# Mutations in an antibody Fv modelled against a wheat Bowman-Birk trypsin inhibitor

The Fv covered a surface of the wheat Bowman-Birk type trypsin inhibitor made mostly of loops, where acidic residues, threonines and several arginines accompanied a hydrophobic patch.

Target: EEAMPSAWPCCDECGTCTRMIPPRCTCMDVSPSGCHPACKNCVQTTLGGRDVFWCMLRIENFCKRRCTPAR

Starting Fv: VH: EVQLVQSGAEVKKPGSSVKVSCKASGYTFSDHNISWVRQAPGQGLEWMGVIILRYGVTNYAQKFQGRVTITADESTSTAYMELSSLRSEDTAVYYCARALPGKTLYIAYWGQGTLVTVSS VL: NFMLTQPHSVSESPGKTVTISCTRSSGSSGDSYYQWYQQRPGSAPTTVIYEDDKRPSGVPDRFSGSIDSSSNSASLTISGLKTEDEADYYCQSADDFLYTPVFGGGTKLTVL

The predicted pose of the binder on its target:
């Protein structure tokens, strides 16, 4: 249970990060179903008839850990 | 080694369409975005659009919305850009480009370019 | 919606140092990453700086990148200029809200 490496926050496609240590980043992972509930700045648009979402909240170390394994 | 190999140069008449291919190798094709960027003679780089392969969506620069279609064929690891209703000002070198690992909006690898000449 | 403005051209002598600026029209340069591409005549662009100040393998350490928040800009600095550095240079950032890359207009570097 503790060893669930994909637990949010995680990010596969990093957005822009501040130059602080630790950095605070946005995440450009696209979701068809919305952002994680803790993301208080969720951007929505419609592309090709599909709603897509990504998280524009800057989160400490958002890009430190991937959501999916490297392929 | 990442490689993006594009189809050869084309000469087109105004009003026609062109479809440029970009065959990727050296990585898992669906893991990374492919952008298309063009460069008119003596001009700068102009982003046209991206296909976000992981999520199956496209995003186009507003200037090209309605004229450009970006697609991909995973079975051949090939991306395509089709530009319709060609005009002489569409004469340019067209590049496919792949993003940095894990940074979808930042380009790292470029194809060799495809010259498209639109002339009567 | 922001633009990146670069000087149209710069020139400097072999062995000297040149700095090419990339000025952001709105928002903060401290809140974006910057890429730099070199394009020699007749060739595709190649990445010389990624993520503001990192060099890809094979790019000499005389190429460096930096951010200047006070002038809202990024810079590419090339020291020990060589004639082979004569090329066009482009900066790139991105607009996360629009989900788009943004390119600078390009700078022609002449090494005299």
């Amino acid at each position: 249970e503790e060893a669930m490496p994909s637990a949010w926050p995680c990010c596969d496609e990093c957005g822009t990060c501040t130059r602080m240590i630790p950095p605070r980043c946005t995440c450009m992972d696209v979701s068809p179903s919305g952002c994680h509930p803790a993301c208080k700045n969720c951007v929505q648009t419609t592309l090709g008839g599909r709603d897509v979402f990504w998280c524009m909240l800057r989160i400490e170390n958002f890009c430190k850990r991937r959501c999916t394994p490297a392929r | 080694e990442v490689q993006l190999v594009q189809s050869g140069a084309e000469v087109k008449k105004p009003g026609s369409s062109v479809k440029v291919s970009c065959k990727a190798s050296g990585y898992t094709f669906s893991d990374h975005n492919i952008s298309w960027v063009r460069q008119a003679p003596g001009q700068g780089l102009e982003w046209m659009g991206v296909i976000i392969l992981r999520y199956g969506v496209t995003n186009y620069a507003q200037k090209f919305q309605g004229r450009v279609t970006i697609t991909a064929d995973e079975s051949t690891s090939t991306a395509y850009m089709e530009l319709s209703s060609l005009r002489s000002e569409d004469t340019a070198v067209y590049y496919c480009a792949r993003a940095l690992p894990g940074k979808t909006l930042y380009i790292a690898y470029w194809g060799q370019g495809t010259l498209v000449t639109v002339s009567s | 919606n922001f633009m990146l403005t670069q000087p149209h051209s710069v020139s400097e002598s072999p062995g000297k140092t040149v700095t090419i600026s990339c000025t952001r029209s709105s928002g903060s340069s401290g809140d974006s990453y910057y890429q730099w591409y070199q394009q020699r005549p007749g060739s595709a662009p190649t990445t010389v700086i990624y993520e503001d100040d990192k060099r890809p393998s094979g790019v000499p350490d005389r190429f460096s990148g930096s951010i200047d928040s006070s002038s809202n800009s990024a810079s590419l600095t090339i020291s020990g200029l060589k004639t082979e550095d004569e090329a066009d240079y482009y900066c790139q950032s991105a607009d996360d809200f629009l989900y788009t890359p943004v390119f600078g207009g390009g700078t022609k570097l002449t090494v005299l």

All structures and binding outcomes described here were computed predictions, not measurements. Binder residues carry HC (heavy chain) or LC (light chain), and unprefixed residues belong to the target. Numbering is sequential along each chain. Each mutant was built on and compared with the template, the best design so far, which stayed unchanged unless noted.

## 1. LC Y33V, LC D96I, LC F97H

LC Tyr33 lay against Thr16 and Cys17, LC Asp96 hydrogen-bonded to Thr16 and Thr26, and LC Phe97 grazed Trp54 and Met56. The modelled interaction became far weaker. No reliable pose emerged, possibly in part because isoleucine could not replace the aspartate's hydrogen bonds.

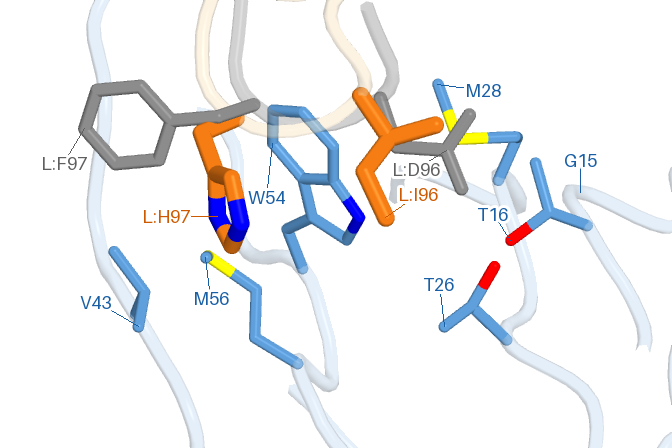
LC D96I and LC F97H are shown with Thr16, Thr26 and Trp54 (old side chains gray, new orange, target blue). Dashes in these pictures mark polar contacts in a single prediction; the description keeps to bonds found in a majority of the models.

## 2. HC G56D, LC G30D

HC Gly56 scarcely reached Arg50, while the LC Gly30 backbone hydrogen-bonded to Arg19. Predicted binding was about the same. LC Asp30 kept that bond, and HC Asp56 formed a salt bridge with Arg50 without evident benefit.

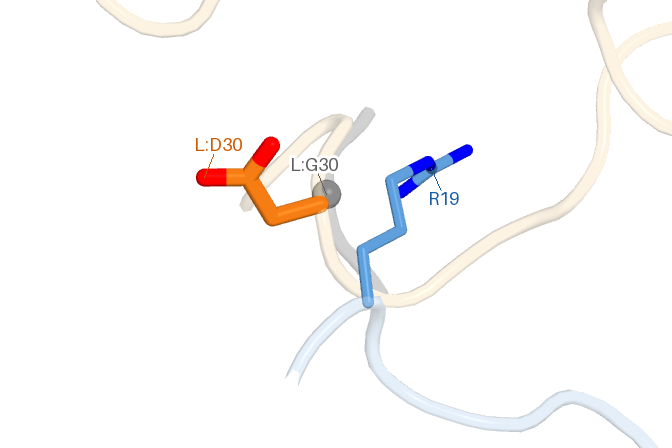
LC G30D is shown beside Arg19.

## 3. LC S29V, LC G30D, LC Y99F

The LC Ser29 and LC Gly30 backbones held Arg19; LC Tyr99 contacted Met28, Val30 and Trp54. The modelled interaction held steady. Both backbone bonds survived, and LC Phe99 lost a hydrogen bond to Met28 but reached Leu47, suggesting that the hydroxyl was dispensable.

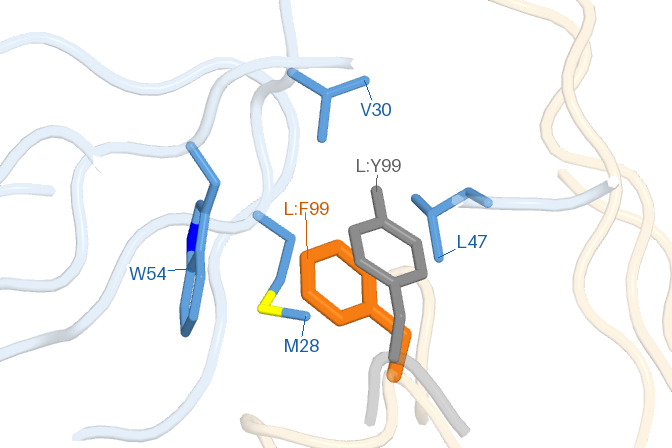
LC Y99F is shown with Met28, Val30, Leu47 and Trp54.

## 4. HC T28Y, HC S30E, LC Y33A

HC Thr28 and HC Ser30 brushed Arg71, and LC Tyr33 covered Thr16 and Cys17. The modelled interaction was probably weaker. Both new HC residues engaged Arg71, but LC Ala33 made little contact and neighbouring backbone bonds to Arg19 disappeared, perhaps outweighing that gain.

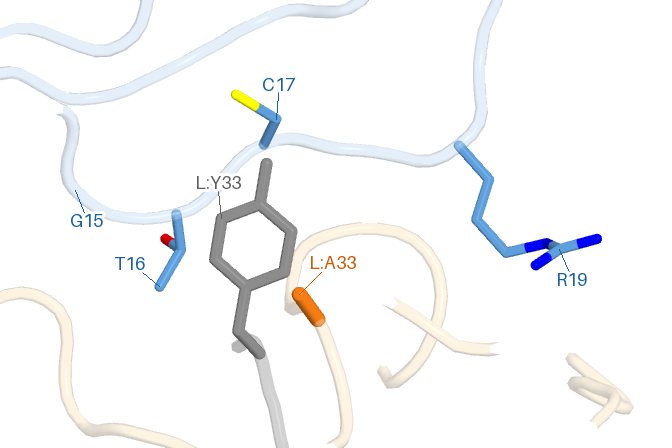
LC Y33A is shown with Thr16, Cys17 and Arg19.

## 5. HC K103I, LC D31E, LC D96A

HC Lys103 rested on Cys14, the LC Asp31 backbone bonded to Arg58, and LC Asp96 held Thr16 and Thr26. By the model, this mutant was far less likely to bind. Its placement was uncertain; losing the polar group of LC Asp96 was again a plausible contributor.

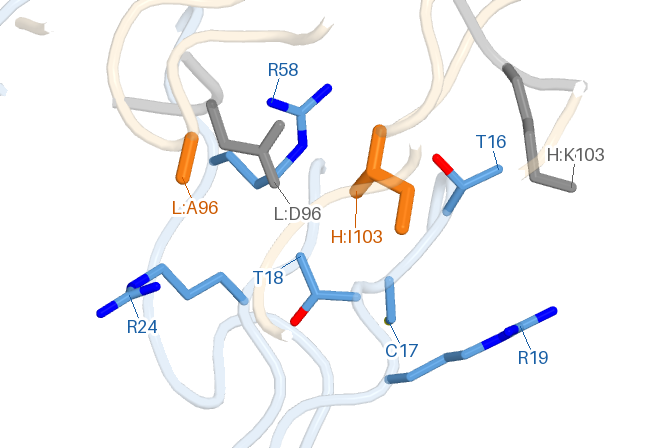
LC D96A and HC K103I are shown near Thr16, Arg19 and Arg58, with the old binder overlaid on the new pose.

## 6. HC S30R, LC F97I

HC Ser30 lightly touched Arg71, as LC Phe97 did Trp54 and Met56. Predicted binding weakened. The pose changed, leaving HC Arg30 without a stable partner and LC Ile97 with marginal contacts. Repulsion from Arg71 may have contributed.

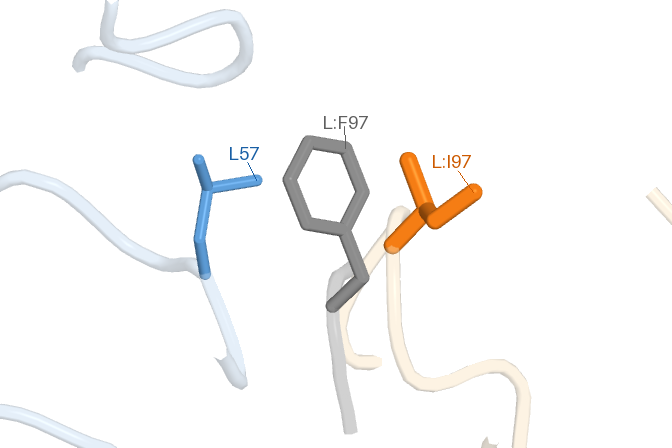
LC F97I is shown near Leu57, with the old binder overlaid on the new pose.

## 7. HC D31T, HC R54E, HC Y55F

HC Asp31 contacted Arg71, HC Arg54 paired with Glu13, and HC Tyr55 met Asp29 and Val30. The model made binding probably less likely. In an altered pose, HC Phe55 moved onto the patch around Trp54, while HC Glu54 lay near Glu13, suggesting charge repulsion.

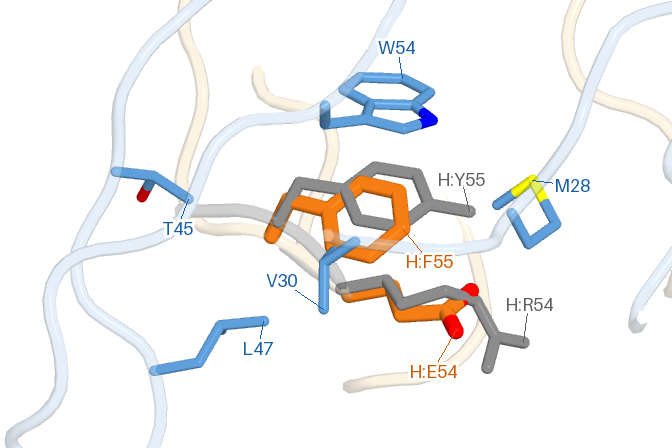
HC Y55F and HC R54E are shown with Met28, Val30 and Trp54, with the old binder overlaid on the new pose.

## 8. LC G30D, LC Y33E, LC F97P

LC Gly30 bonded to Arg19, LC Tyr33 lay on Thr16 and Cys17, and LC Phe97 skimmed Trp54. Modelled strength hardly changed. The Fv shifted, with LC Asp30 bonding to the Arg19 and Met20 backbone and LC Glu33 to Thr16 and Arg58, possibly offsetting lost aromatic packing.

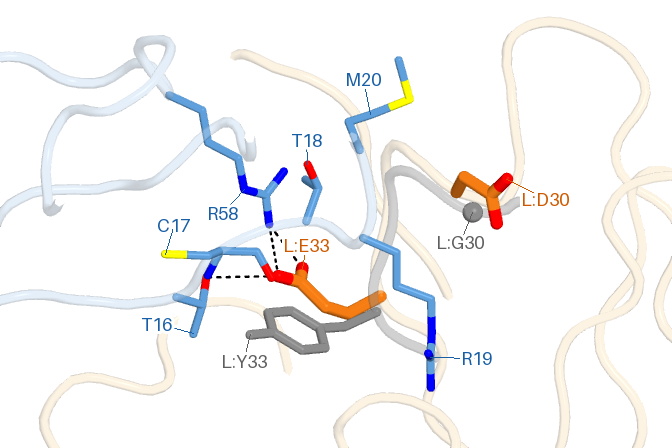
LC Y33E and LC G30D are shown near Thr16, Arg19 and Arg58, with the old binder overlaid on the new pose.

## 9. HC G102E, LC G30S, LC Y33K

HC Gly102 and LC Gly30 made backbone bonds to Cys14 and Arg19, respectively, and LC Tyr33 covered Thr16. Binding remained about as likely in the model. In a different pose, HC Glu102 met Met28 and LC Lys33 lay against the like-charged Arg19. These contacts did not explain the tolerance.

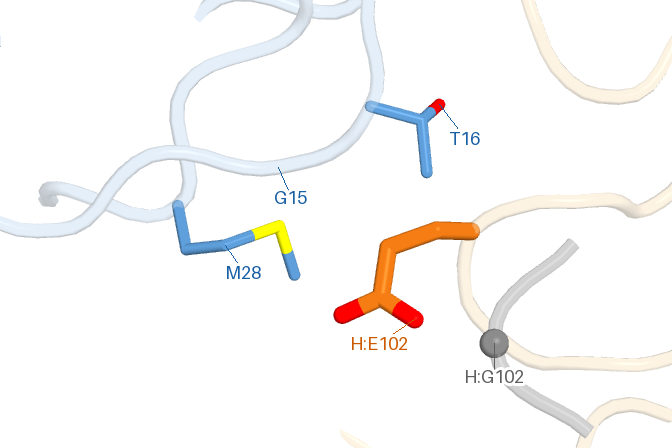
HC G102E is shown near Gly15, Thr16 and Met28, with the old binder overlaid on the new pose.

## 10. HC T28W, HC R54Q

HC Thr28 grazed Arg71, and HC Arg54 formed a salt bridge with Glu13. The predicted interaction probably weakened. HC Trp28 leaned on Arg71, but neutral HC Gln54 lost the bridge and found no firm substitute, a possible cause.

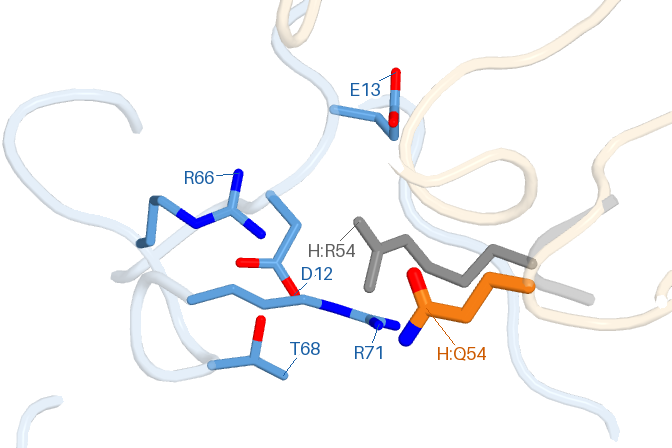
HC R54Q is shown with Asp12, Glu13 and Thr68.

## 11. HC Y55I, LC G30Q

HC Tyr55 hydrogen-bonded to Asp29 and covered Val30, while LC Gly30 held Arg19. Modelled binding became far less likely. No dependable pose remained. Branched isoleucine may have replaced the flat ring poorly, although neither mutation was tested alone.

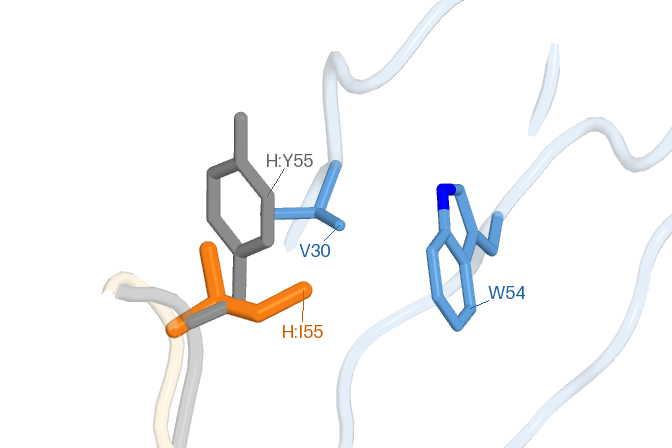
HC Y55I is shown near Val30 and Trp54, with the old binder overlaid on the new pose.

## 12. LC Y34Q, LC D52W, LC D96N

LC Tyr34 brushed Arg19, LC Asp52 formed a salt bridge with it, and LC Asp96 bonded to Thr16 and Thr26. Predicted strength was essentially unchanged. LC Trp52 settled against Thr16 and Arg19, and LC Asn96 against Met28 and Trp54, so packing may have compensated for lost polar bonds.

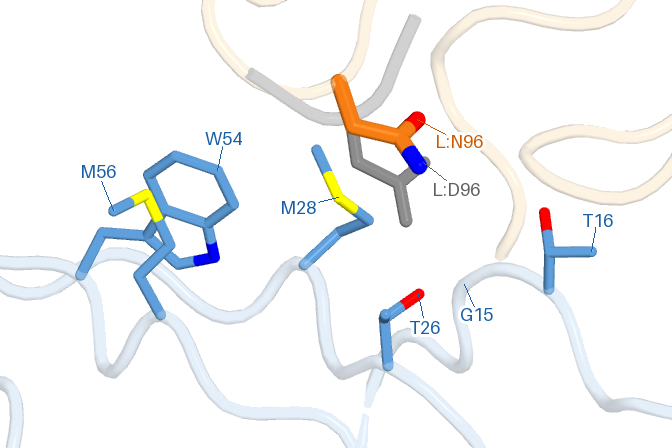
LC D96N is shown with Thr16, Thr26, Met28 and Trp54.

## 13. HC Y55F, LC Y99M

HC Tyr55 hydrogen-bonded to Asp29 and LC Tyr99 to the Met28 backbone; both touched Val30. The modelled interaction grew stronger, and this mutant became the template. HC Phe55 contacted Glu13, Asp29 and Val30, LC Met99 fitted against Met28, Leu47 and Trp54, and HC Asn33 gained a bond to Glu13. Nonpolar fit apparently mattered more than the hydroxyls.

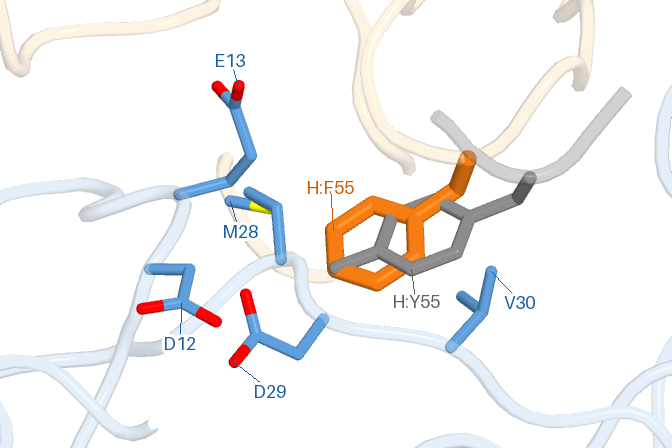
HC Y55F is shown with Glu13, Asp29 and Val30.

## 14. HC T28E, LC D31H, LC D96H

HC Thr28 had no lasting contact and LC Asp31 only faint ones, whereas LC Asp96 engaged Thr16, Thr26 and Arg58. Predicted binding was far weaker. The Fv could not be placed reliably, perhaps because bulkier, largely neutral histidine suited the LC Asp96 site poorly.

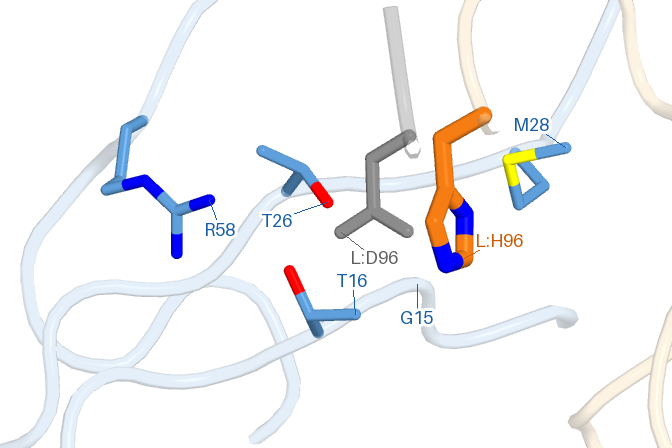
LC D96H is shown with Thr16, Thr26 and Arg58.

## 15. LC S29I, LC G30D, LC Y33E

LC Ser29 and LC Gly30 held Arg19 through their backbones, and LC Tyr33 touched Thr16. This mutant was more likely to bind, by the model, and became the template. LC Ile29 kept its backbone bond, LC Asp30 added a salt bridge to Arg19, and LC Glu33 hydrogen-bonded to the Cys17 backbone. Both acids had appeared in mutant 8 without gain, so any benefit seemed to depend on context.

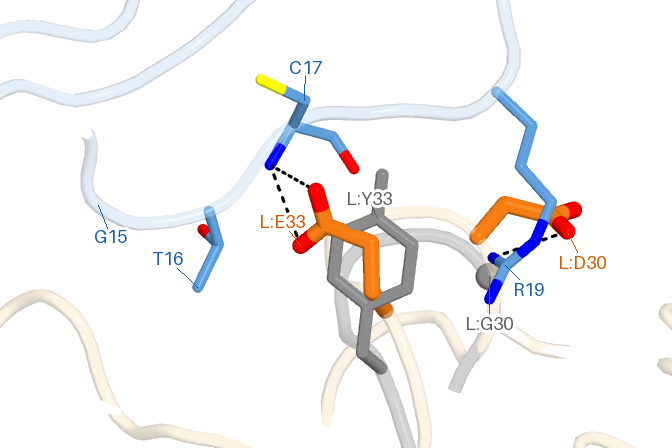
LC Y33E and LC G30D are shown with Thr16, Cys17 and Arg19.

## 16. HC R54Q, HC T58N, LC Y34W

HC Arg54 paired with Glu13, HC Thr58 shared a backbone bond with Gly48, and LC Tyr34 grazed Arg19. The modelled interaction stayed comparable. The latter two contacts persisted, and HC Gln54 hydrogen-bonded to Asp12, perhaps supplying the compensation absent in mutant 10.

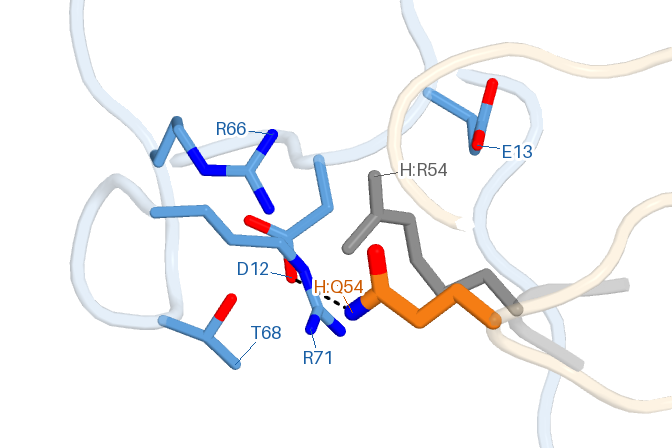
HC R54Q is shown with Asp12, Glu13 and Arg66.

## 17. HC N59I, HC G102W, LC D31T

HC Asn59 touched Leu47, while backbone bonds joined HC Gly102 to Cys14 and LC Asp31 to Thr16 and Arg58. The predicted interaction weakened greatly. HC Trp102 spread over Glu13 to Gly15 and Met28 in a changed pose lacking those bonds, suggesting that added bulk could not replace them.

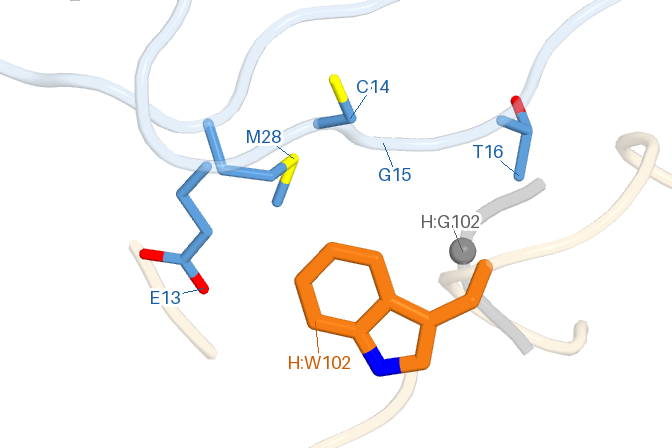
HC G102W is shown near Glu13, Cys14 and Met28, with the old binder overlaid on the new pose.

## 18. HC G56D, HC K103R, LC F97P

The HC Gly56 backbone bonded to Arg50, HC Lys103 contacted Cys14 and Gly15, and LC Phe97 rested on Met56. The modelled interaction became slightly stronger, and these mutations were kept. HC Arg103 preserved the lysine's contacts, and LC Pro97 only skimmed Trp54. HC Asp56 added a salt bridge with Arg50 that may have helped, although mutant 2 had formed it without gain.

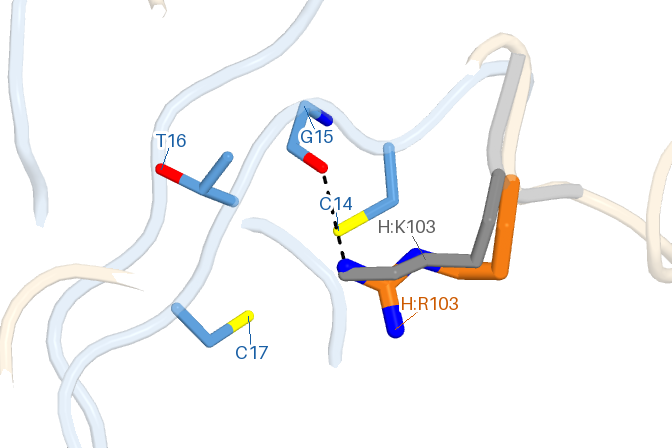
HC K103R is shown with Cys14 and Gly15.

## The final design

Mutant 18 ranked best overall, with a confidently modelled interface and far stronger predicted binding than the start. It carried HC Y55F, G56D and K103R, together with LC S29I, G30D, Y33E, F97P and Y99M.

Final Fv: VH: EVQLVQSGAEVKKPGSSVKVSCKASGYTFSDHNISWVRQAPGQGLEWMGVIILRFDVTNYAQKFQGRVTITADESTSTAYMELSSLRSEDTAVYYCARALPGRTLYIAYWGQGTLVTVSS VL: NFMLTQPHSVSESPGKTVTISCTRSSGSIDDSEYQWYQQRPGSAPTTVIYEDDKRPSGVPDRFSGSIDSSSNSASLTISGLKTEDEADYYCQSADDPLMTPVFGGGTKLTVL

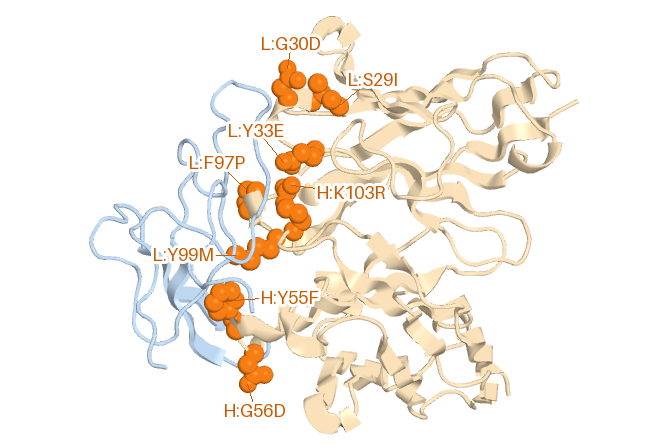
The final complex is shown with the target pale blue, the binder pale orange and mutated side chains as orange spheres.

## What the predictions favored

Because mutations always came in groups, preferences at single positions remained inferences. The predictions favored acids facing the target's arginines: LC Asp30 and LC Asp52 at Arg19, HC Asp56 at Arg50, and LC Asp96 at Arg58, where it also hydrogen-bonded to Thr16 and Thr26. Around Met28, Val30 and Trp54 they favored nonpolar side chains, namely the ring of HC Phe55 and the flexible LC Met99. HC Arg54 supplied a polar partner for the acidic Asp12 and Glu13, while HC Gly102, HC Arg103 and LC Glu33 bonded to the target backbone from Cys14 to Cys17.

The predictions disfavored combinations that replaced LC Asp96 with isoleucine, alanine or histidine, replaced LC Asp31, or put small nonpolar residues at LC position 33. The same held for those with arginine at HC 30, glutamate at HC 54, isoleucine at HC 55 or tryptophan at HC 102. Extra packing on Arg71 brought no net gain. Overall, they favored preserving the backbone hydrogen bonds while matching charge and nonpolar shape around them.